The target is the bacterial large ribosomal subunit protein bL17.

Target sequence: MRHRVDGRHFGRTANQRKALLRGLLASLIKYERIETTVAKAKAVKEIADRLVTFGKRGDLHSRRLAFSYLPNKELVRKLFNEIAPRFADRNGGYVRIVRTGFRIKDSAPMAILEFVDYKKPEKEEKKSEQ

Starting minibinder: GPPRRVPVDLRVRSRARDDGVEVTVEPLSPLLTSRGEPIYLDFAAHRDGKTVEIDFRFYNADGKLLAEKGLEEDNPDEPIDLELEIDD

In silico complex, binder last:
Amino acid sequence: MRHRVDGRHFGRTANQRKALLRGLLASLIKYERIETTVAKAKAVKEIADRLVTFGKRGDLHSRRLAFSYLPNKELVRKLFNEIAPRFADRNGGYVRIVRTGFRIKDSAPMAILEFVDYKKPEKEEKKSEQ
Amino acid sequence: GPPRRVPVDLRVRSRARDDGVEVTVEPLSPLLTSRGEPIYLDFAAHRDGKTVEIDFRFYNADGKLLAEKGLEEDNPDEPIDLELEIDD
């Protein structure tokens, strides 16, 4: 019987971690709500809150910093022109984490990462039924 | 029978205090299983600096844990509507 749990963390460098999280970050900016593991959600939230702060500042330096995290002109434009203005009256905490349970296949703890003002898309536009 | 998911939508209000946080949770959907049996909600909250973390636990009438959910938000200052589902 094994008495030692493998607790050794084989960390990634800051650059490798940034690259791994870029895809999730891009998806968060594009879709404004994503599902991932709790660990990845926490990491992405840290960066996303900073990006919104850059977008609220709106100056050229902040745009350049945002681009270093998110090298996609269209998504940086969306961040600065559409997302960040929605949070003019809020200071920090632009993204929330909702723990949703465990993935059946591997029991990974899962979470939804979304902007705090996320509104679910509705395709049905008829609310007046009668 | 087939697996069923039921809504357990919640409105969460948080108010920061000097020594912690006050949290109010209001159901926005009936807390009923697909068979119409009651679902009981319990929650606990704590504050770690700017972060408010809330755990939600849903039980059936026999006290069996049906699901656990959670919310983590920094400096909450507005009500939050959570759209959640559980398997019954």

All structures and binding changes described here are computed predictions, not measurements.

## Candidate 1: Asp55 and Glu83

With arginine in place of Asp55 and alanine in place of Glu83, the binder's predicted recognition of the target is far poorer. In the starting design, Asp55 on strand 4 forms a salt bridge with target Arg99, and Glu83 on strand 6 forms one with target Lys120. The variant has no reliable bound pose. Losing both acids and setting a positive charge beside Arg99 is a plausible cause, though the substitutions cannot be judged separately. The starting sequence remains the working design.

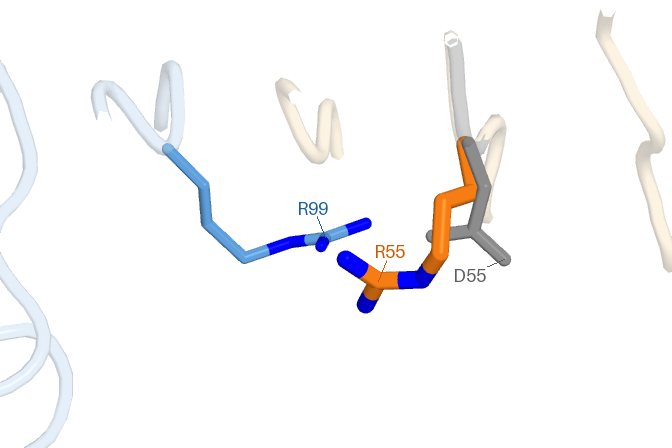
Arginine (orange) in place of binder Asp55 (gray), overlaid on the earlier pose beside target Arg99 (blue). Only one of the repeated predictions is pictured each time, with dashes for its possible hydrogen bonds; only those that persist from model to model count as bonds in the text.

## Candidate 2: Gly70 and Pro76

Valine in place of Gly70 and glutamate in place of Pro76 make modelled binding deteriorate sharply. Binder Gly70, on strand 5, forms a backbone-to-backbone hydrogen bond with target Arg99, while loop residue Pro76 has no consistent target contact. The variant does not dock convincingly and is dropped. Branched valine may crowd the backbone pairing, or the loop may need proline's stiffness.

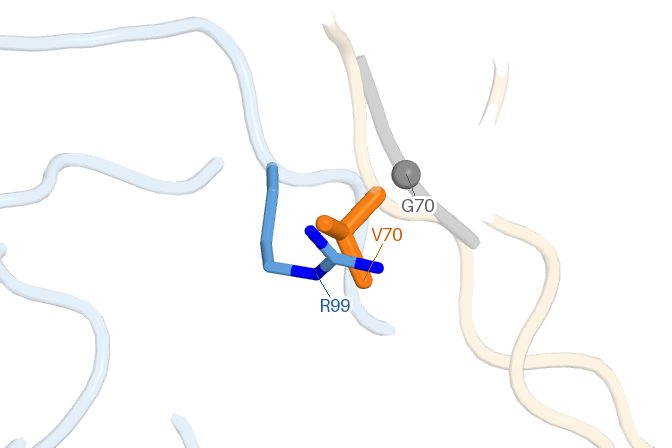
Valine in place of binder Gly70, overlaid on the earlier pose near target Arg99.

## Candidate 3: Lys69

Alanine in place of Lys69 is predicted to make the binder far more potent. The lysine, on strand 5, rests against target Thr100 and hydrogen-bonds to its backbone, whereas alanine only grazes target Arg99. New contacts appear in the following binder loop: Asn75 makes a backbone hydrogen bond to target Arg90, and Glu78 pairs with that arginine while leaning on target Val116.

Removing a long, positive side chain near an arginine-rich surface may let the binder settle more comfortably. Ala69 joins the working design.

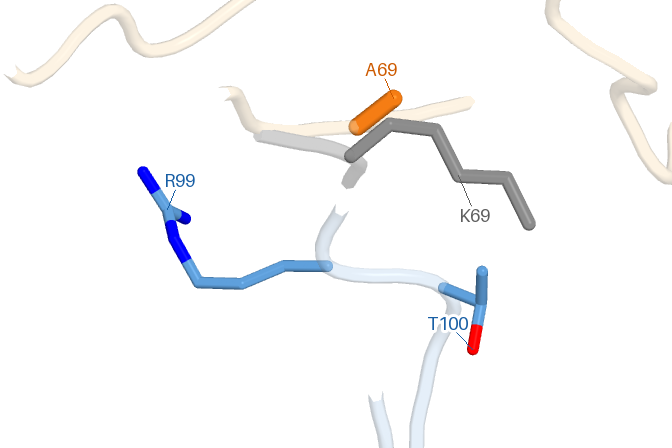
Alanine in place of binder Lys69, with target Arg99 and Thr100.

## Candidate 4: Asn75 and Glu78

With methionine in place of Asn75 and phenylalanine in place of Glu78, the binder is expected to grip much worse. Both loop residues engage target Arg90 in the working design, and Glu78 also touches target Val116. Making them hydrophobic leaves no dependable pose, but this pair alone cannot show which substitution is responsible. The working design stays as it is.

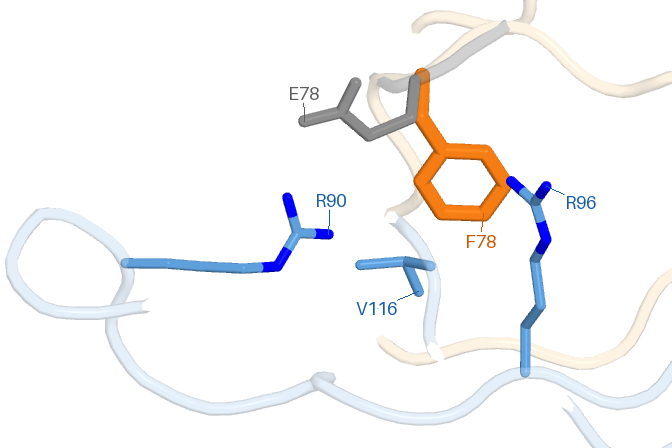
Phenylalanine in place of binder Glu78, overlaid on the earlier pose with target Arg90, Arg96 and Val116.

## Candidate 5: Glu72 and Leu82

Isoleucine in place of both Glu72 and Leu82 brings a steep decline in computed affinity. Binder Glu72, on strand 5, forms salt bridges with target Lys42 and Arg99 and pairs its backbone with target Ile97. Binder Leu82, on strand 6, only brushes target Val98. No trustworthy pose emerges, and the candidate is discarded. The lost charge is the likelier cause, since isoleucine cannot make either salt bridge.

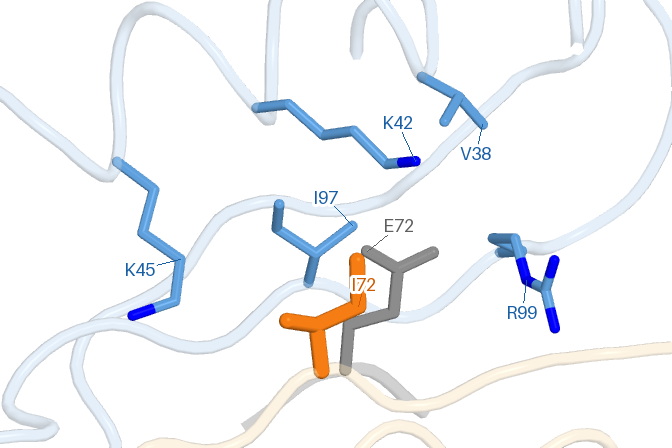
Isoleucine in place of binder Glu72, with target Val38, Lys42, Lys45, Ile97 and Arg99.

## Candidate 6: Glu78 and Ile80

In the variant with phenylalanine in place of Glu78 and valine in place of Ile80, predicted recognition is better. Binder position 78 gives up its salt bridge, and the ring instead lies against target Arg90, Val116 and Asp117. On strand 6, the shorter valine keeps isoleucine's contact with target Arg96 but loses the one with Val98. Binder Asp74 also gains a backbone hydrogen bond to target Arg90.

Broad aromatic packing may repay the lost charge pair, although valine could contribute too. Both substitutions are carried forward.

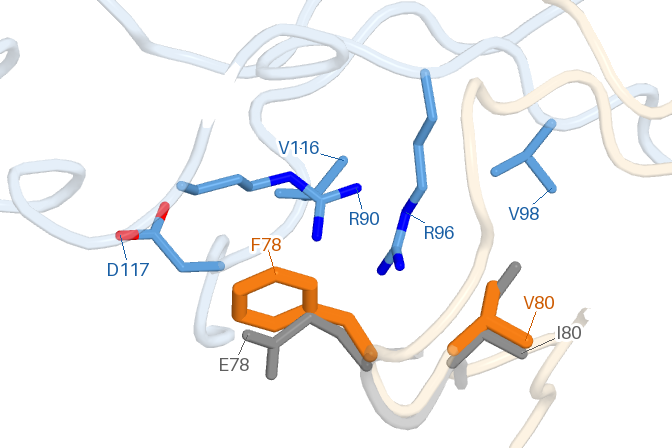
Phenylalanine in place of binder Glu78 and valine in place of Ile80, with target Arg90, Arg96, Val98, Val116 and Asp117.

## Candidate 7: Asn75

With methionine alone in place of Asn75, modelled binding deteriorates badly. The loop asparagine makes a backbone hydrogen bond to target Arg90, while the methionine variant finds no credible pose and is set aside. This points to methionine as the trouble in candidate 4. The contacts do not explain why, since a backbone bond need not depend on the side chain.

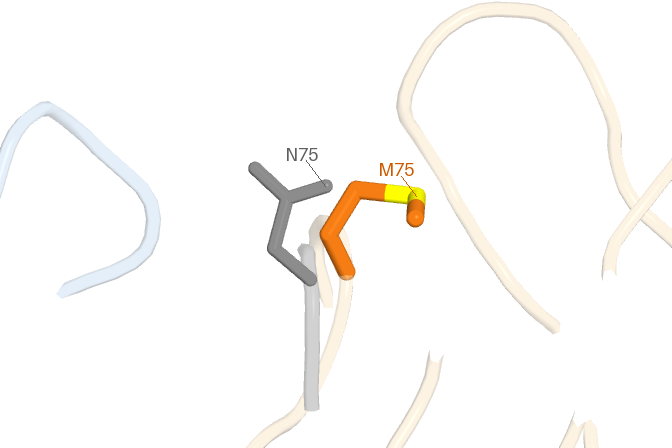
Methionine in place of binder Asn75, overlaid on the earlier pose.

## Candidate 8: Ala69 and Pro79

Histidine in place of Ala69 and tryptophan in place of Pro79 are predicted to leave the binder far less potent. In the working design, Ala69 lightly touches target Arg99, and loop residue Pro79 makes a backbone hydrogen bond to target Arg96. The variant cannot be placed with confidence. Renewed bulk at 69 or a looser loop at 79 could account for this, and neither substitution is kept.

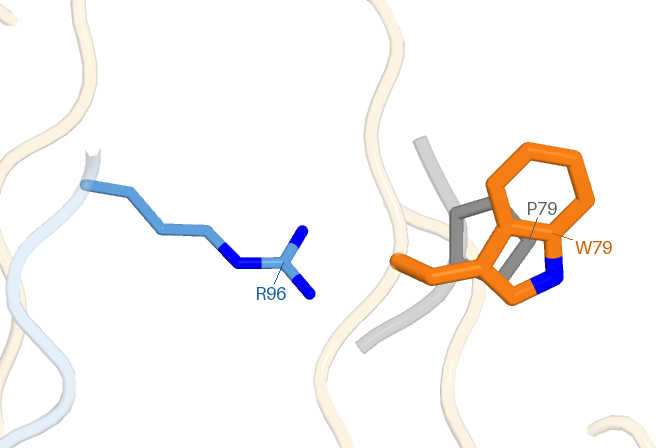
Tryptophan in place of binder Pro79, overlaid on the earlier pose near target Arg96.

## Candidate 9: Leu71 and Leu82

With valine in place of Leu71 and alanine in place of Leu82, the modelled grip is much weaker. Valine, on strand 5, still rests on target Arg96, but the pose shifts. Where binder Leu82 skims target Val98, alanine also skims Arg33, Thr100 and Ile112, and binder Leu84 comes to lie against Thr100.

Meanwhile, binder Phe78 loses its contact with target Arg90, and Pro79 its bond to target Arg96. The leucines may help hold the binder at an angle that suits this loop. Both stay in the working design.

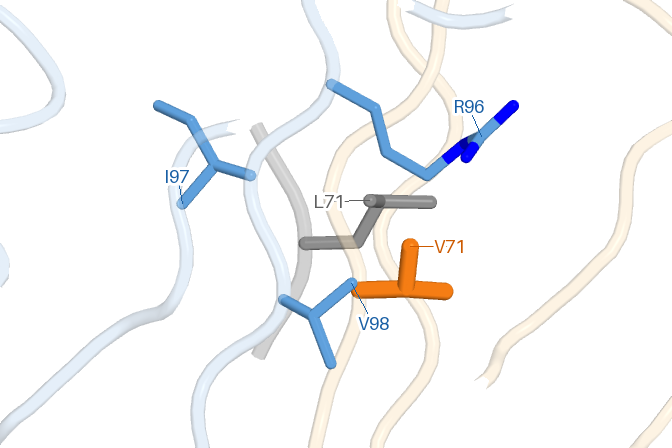
Valine in place of binder Leu71, with target Arg96, Ile97 and Val98.

## Candidate 10: Glu68 and Leu71

Glutamine in place of Glu68 and phenylalanine in place of Leu71 give a large drop in predicted affinity. Glutamine reaches target Phe102, where glutamate has no steady partner. Phenylalanine, however, trades leucine's packing against target Arg96 for glancing contacts with Arg96, Ile97 and Val98.

Binder Asp81 gains contact with target Lys120, but Ile54 and Glu72 lose their bonds to target Arg99, and Asp77 its salt bridge to target Arg90. The rigid ring may fit poorly along strand 5. The pair is rejected.

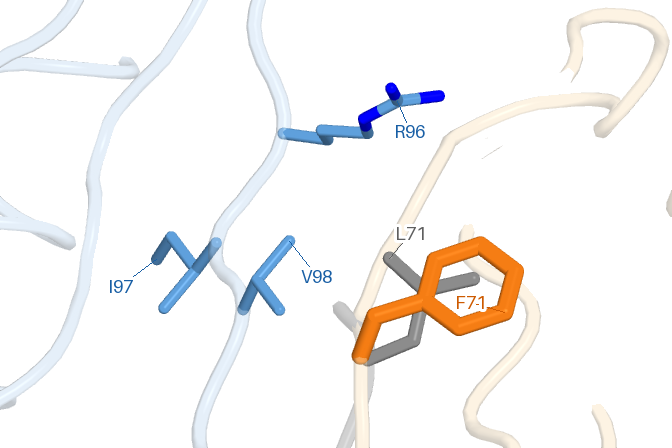
Phenylalanine in place of binder Leu71, with target Arg96, Ile97 and Val98.

## Candidate 11: Glu72

With arginine in place of Glu72, computed recognition is far poorer. The glutamate bridges target Lys42 and Arg99, and reversing its charge leaves no reliable pose, probably because arginine repels both. Together with candidate 5, this suggests that the site calls for an acid. The working design keeps Glu72.

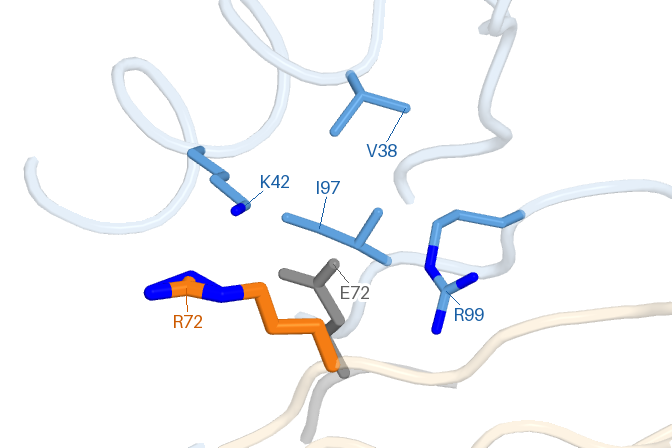
Arginine in place of binder Glu72, overlaid on the earlier pose with target Val38, Lys42, Ile97 and Arg99.

## Candidate 12: Asn75 and Asp77

Tyrosine in place of Asn75 and asparagine in place of Asp77 weaken predicted binding. Tyrosine preserves the loop's backbone hydrogen bond to target Arg90, so size alone is unlikely to explain the methionine result. Neutral Asn77 loses aspartate's salt bridge to the same arginine and has no lasting target contact. Either substitution could be behind the decline, and neither is carried forward.

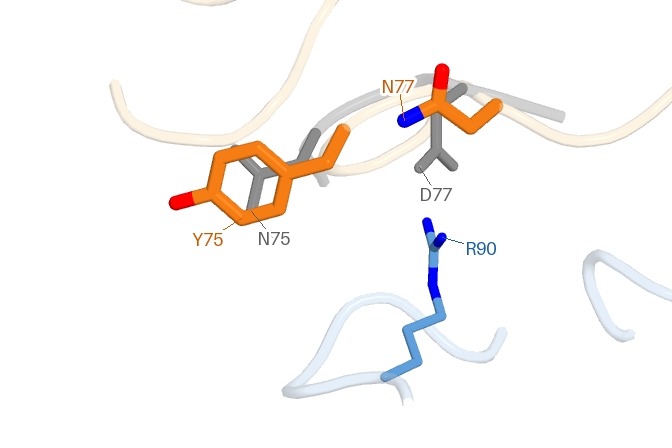
Tyrosine in place of binder Asn75 and asparagine in place of Asp77, with target Arg90.

## Candidate 13: Glu22 and Glu37

Arginine in place of both Glu22 and Glu37 is expected to make the binder more potent. Neither position, one on strand 2 and the other in a loop, steadily touches the target before or after. At the interface, binder Asp77 actually loses its salt bridge to target Arg90, suggesting that this bridge is dispensable. The contacts offer no explanation for the gain. Both arginines enter the working design.

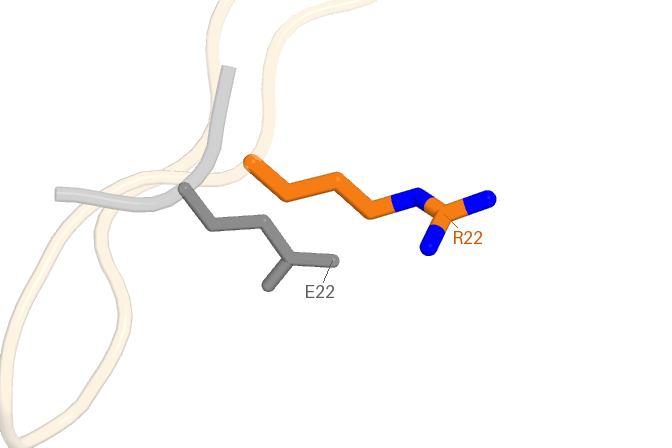
Arginine in place of binder Glu22, with no target residue close enough to show.

## Candidate 14: Glu73 and Val80

With lysine in place of Glu73 and isoleucine in place of Val80, the binder is predicted to grip far worse. Glu73, on strand 5, forms salt bridges with target Arg90 and Arg96 and lies against Arg96 and Val116. Binder Val80 also leans on Arg96. The variant adopts a different pose, in which neither new residue holds a target contact.

Because earlier designs accommodate Ile80, charge reversal is the stronger suspect. The working design is unchanged.

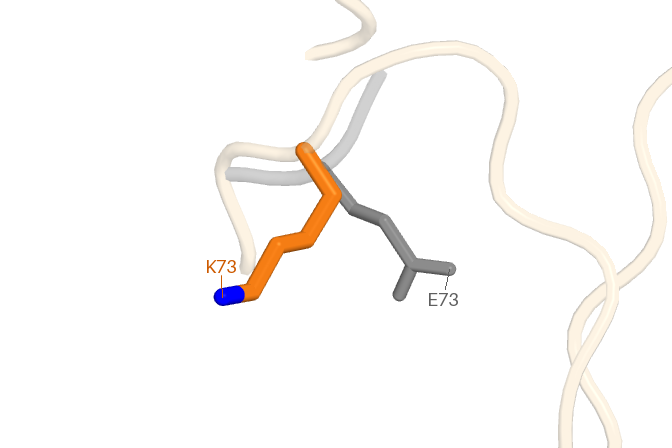
Lysine in place of binder Glu73, with the old binder overlaid on the new pose.

## Candidate 15: Glu73 and Phe78

Arginine in place of Glu73 and tyrosine in place of Phe78 cause a sharp fall in computed affinity. The glutamate's salt bridges and the ring's packing against target Arg90, Val116 and Asp117 give way to an uncertain pose. A positive residue facing two target arginines again seems unfavorable, though tyrosine's added hydroxyl may also matter. Both substitutions are dropped.

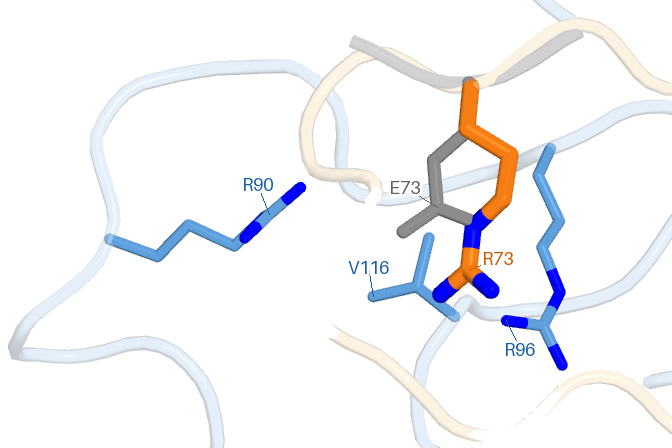
Arginine in place of binder Glu73, overlaid on the earlier pose with target Arg90, Arg96 and Val116.

## Candidate 16: Asp55 and Val80

In the variant with glycine in place of Asp55 and threonine in place of Val80, predicted recognition is much poorer. Binder Asp55 pairs with target Arg99 and Val80 rests on target Arg96, but the variant has no convincing pose. Glycine removes a charge and may loosen strand 4, while threonine puts a hydroxyl into a packing contact. Either could hurt, and neither is kept.

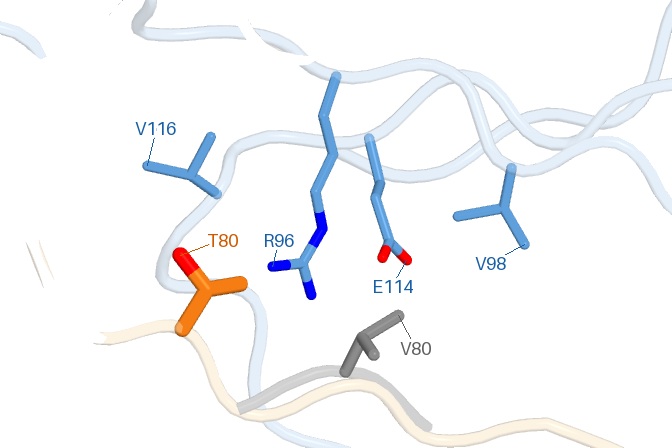
Threonine in place of binder Val80, overlaid on the earlier pose with target Arg96, Val98, Glu114 and Val116.

## Candidate 17: Glu73 and Asp81

With aspartate in place of Glu73 and leucine in place of Asp81, modelled binding improves. The shorter acid keeps the salt bridge to target Arg90 and the packing against Arg96, but gives up the Arg96 salt bridge and the Val116 contact. On strand 6, leucine loses aspartate's contact with target Lys120, and binder Asp74 loses its backbone bond to Arg90.

These losses do not explain the gain, though the retained negative charge may be why position 73 tolerates this substitution. Both substitutions join the working design.

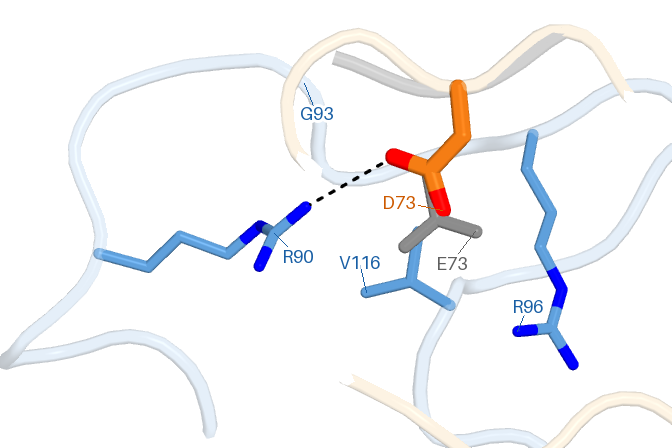
Aspartate in place of binder Glu73, with target Arg90, Gly93, Arg96 and Val116.

## Candidate 18: Pro79

Aspartate in place of Pro79 is predicted to make the binder far less potent. The backbone hydrogen bond to target Arg96 survives, but nearby contacts rearrange. Binder Asp73 gains a salt bridge to target Lys45 and contact with Gly93, and binder Asp77 gains a backbone bond to target Arg90. Binder Asp74 and Phe78 lose their packing against target Gly93 and Asp117, respectively.

Proline's ring may hold the loop in a shape worth more than the added polar contacts, and Pro79 stays.

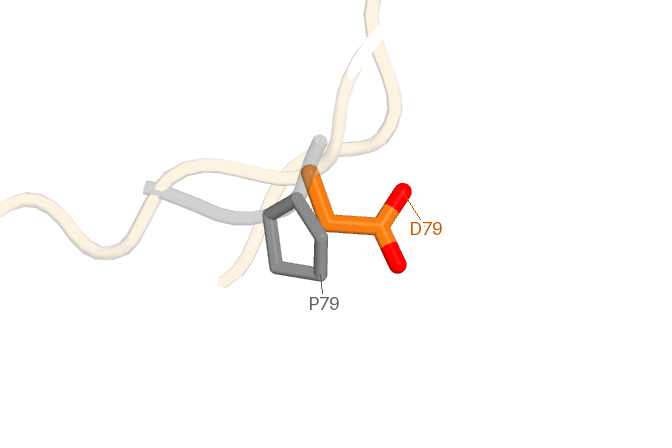
Aspartate in place of binder Pro79, with no target residue close enough to show.

## What the predictions favor

The best design is candidate 17, with far better predicted binding than the start. It carries Arg22, Arg37, Ala69, Asp73, Phe78, Val80 and Leu81.

Final sequence: GPPRRVPVDLRVRSRARDDGVRVTVEPLSPLLTSRGRPIYLDFAAHRDGKTVEIDFRFYNADGKLLAEAGLEDDNPDFPVLLELEIDD

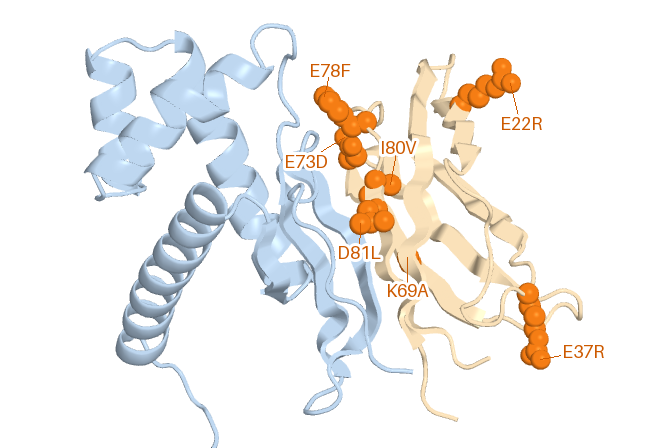
The final complex, with the target in pale blue, the binder in pale orange and side chains that differ from the start as orange spheres.

The predictions favor a binder strand paired with the target's own, with binder Gly70 and Glu72 bonding to the backbones of target Arg99 and Ile97. Backbone hydrogen bonds from binder Ile54, Asn75 and Pro79 to target Arg99, Arg90 and Arg96 extend that hold. Acids then meet the target's positive charges: binder Asp55 pairs with Arg99, Glu72 with Lys42 and Arg99, Asp73 with Arg90, and Asp74 with Lys45, despite target Asp49 nearby.

Around these anchors, the favored binder has a small residue at 69, the only gain traced to a single substitution. Leu71 and Val80 supply modest aliphatic side chains against target Arg96, and Phe78 lays an aromatic ring on target Val116 and Asp117. The substitutions at 22, 37 and 81 accompany predicted gains without any steady target contact.

The predictions argue against positive charge at binder positions 55, 72 and 73, methionine at 75 and replacing Pro79. With less certainty, since the evidence comes from paired substitutions, they also favor keeping glycine at 70 and leucine at 71.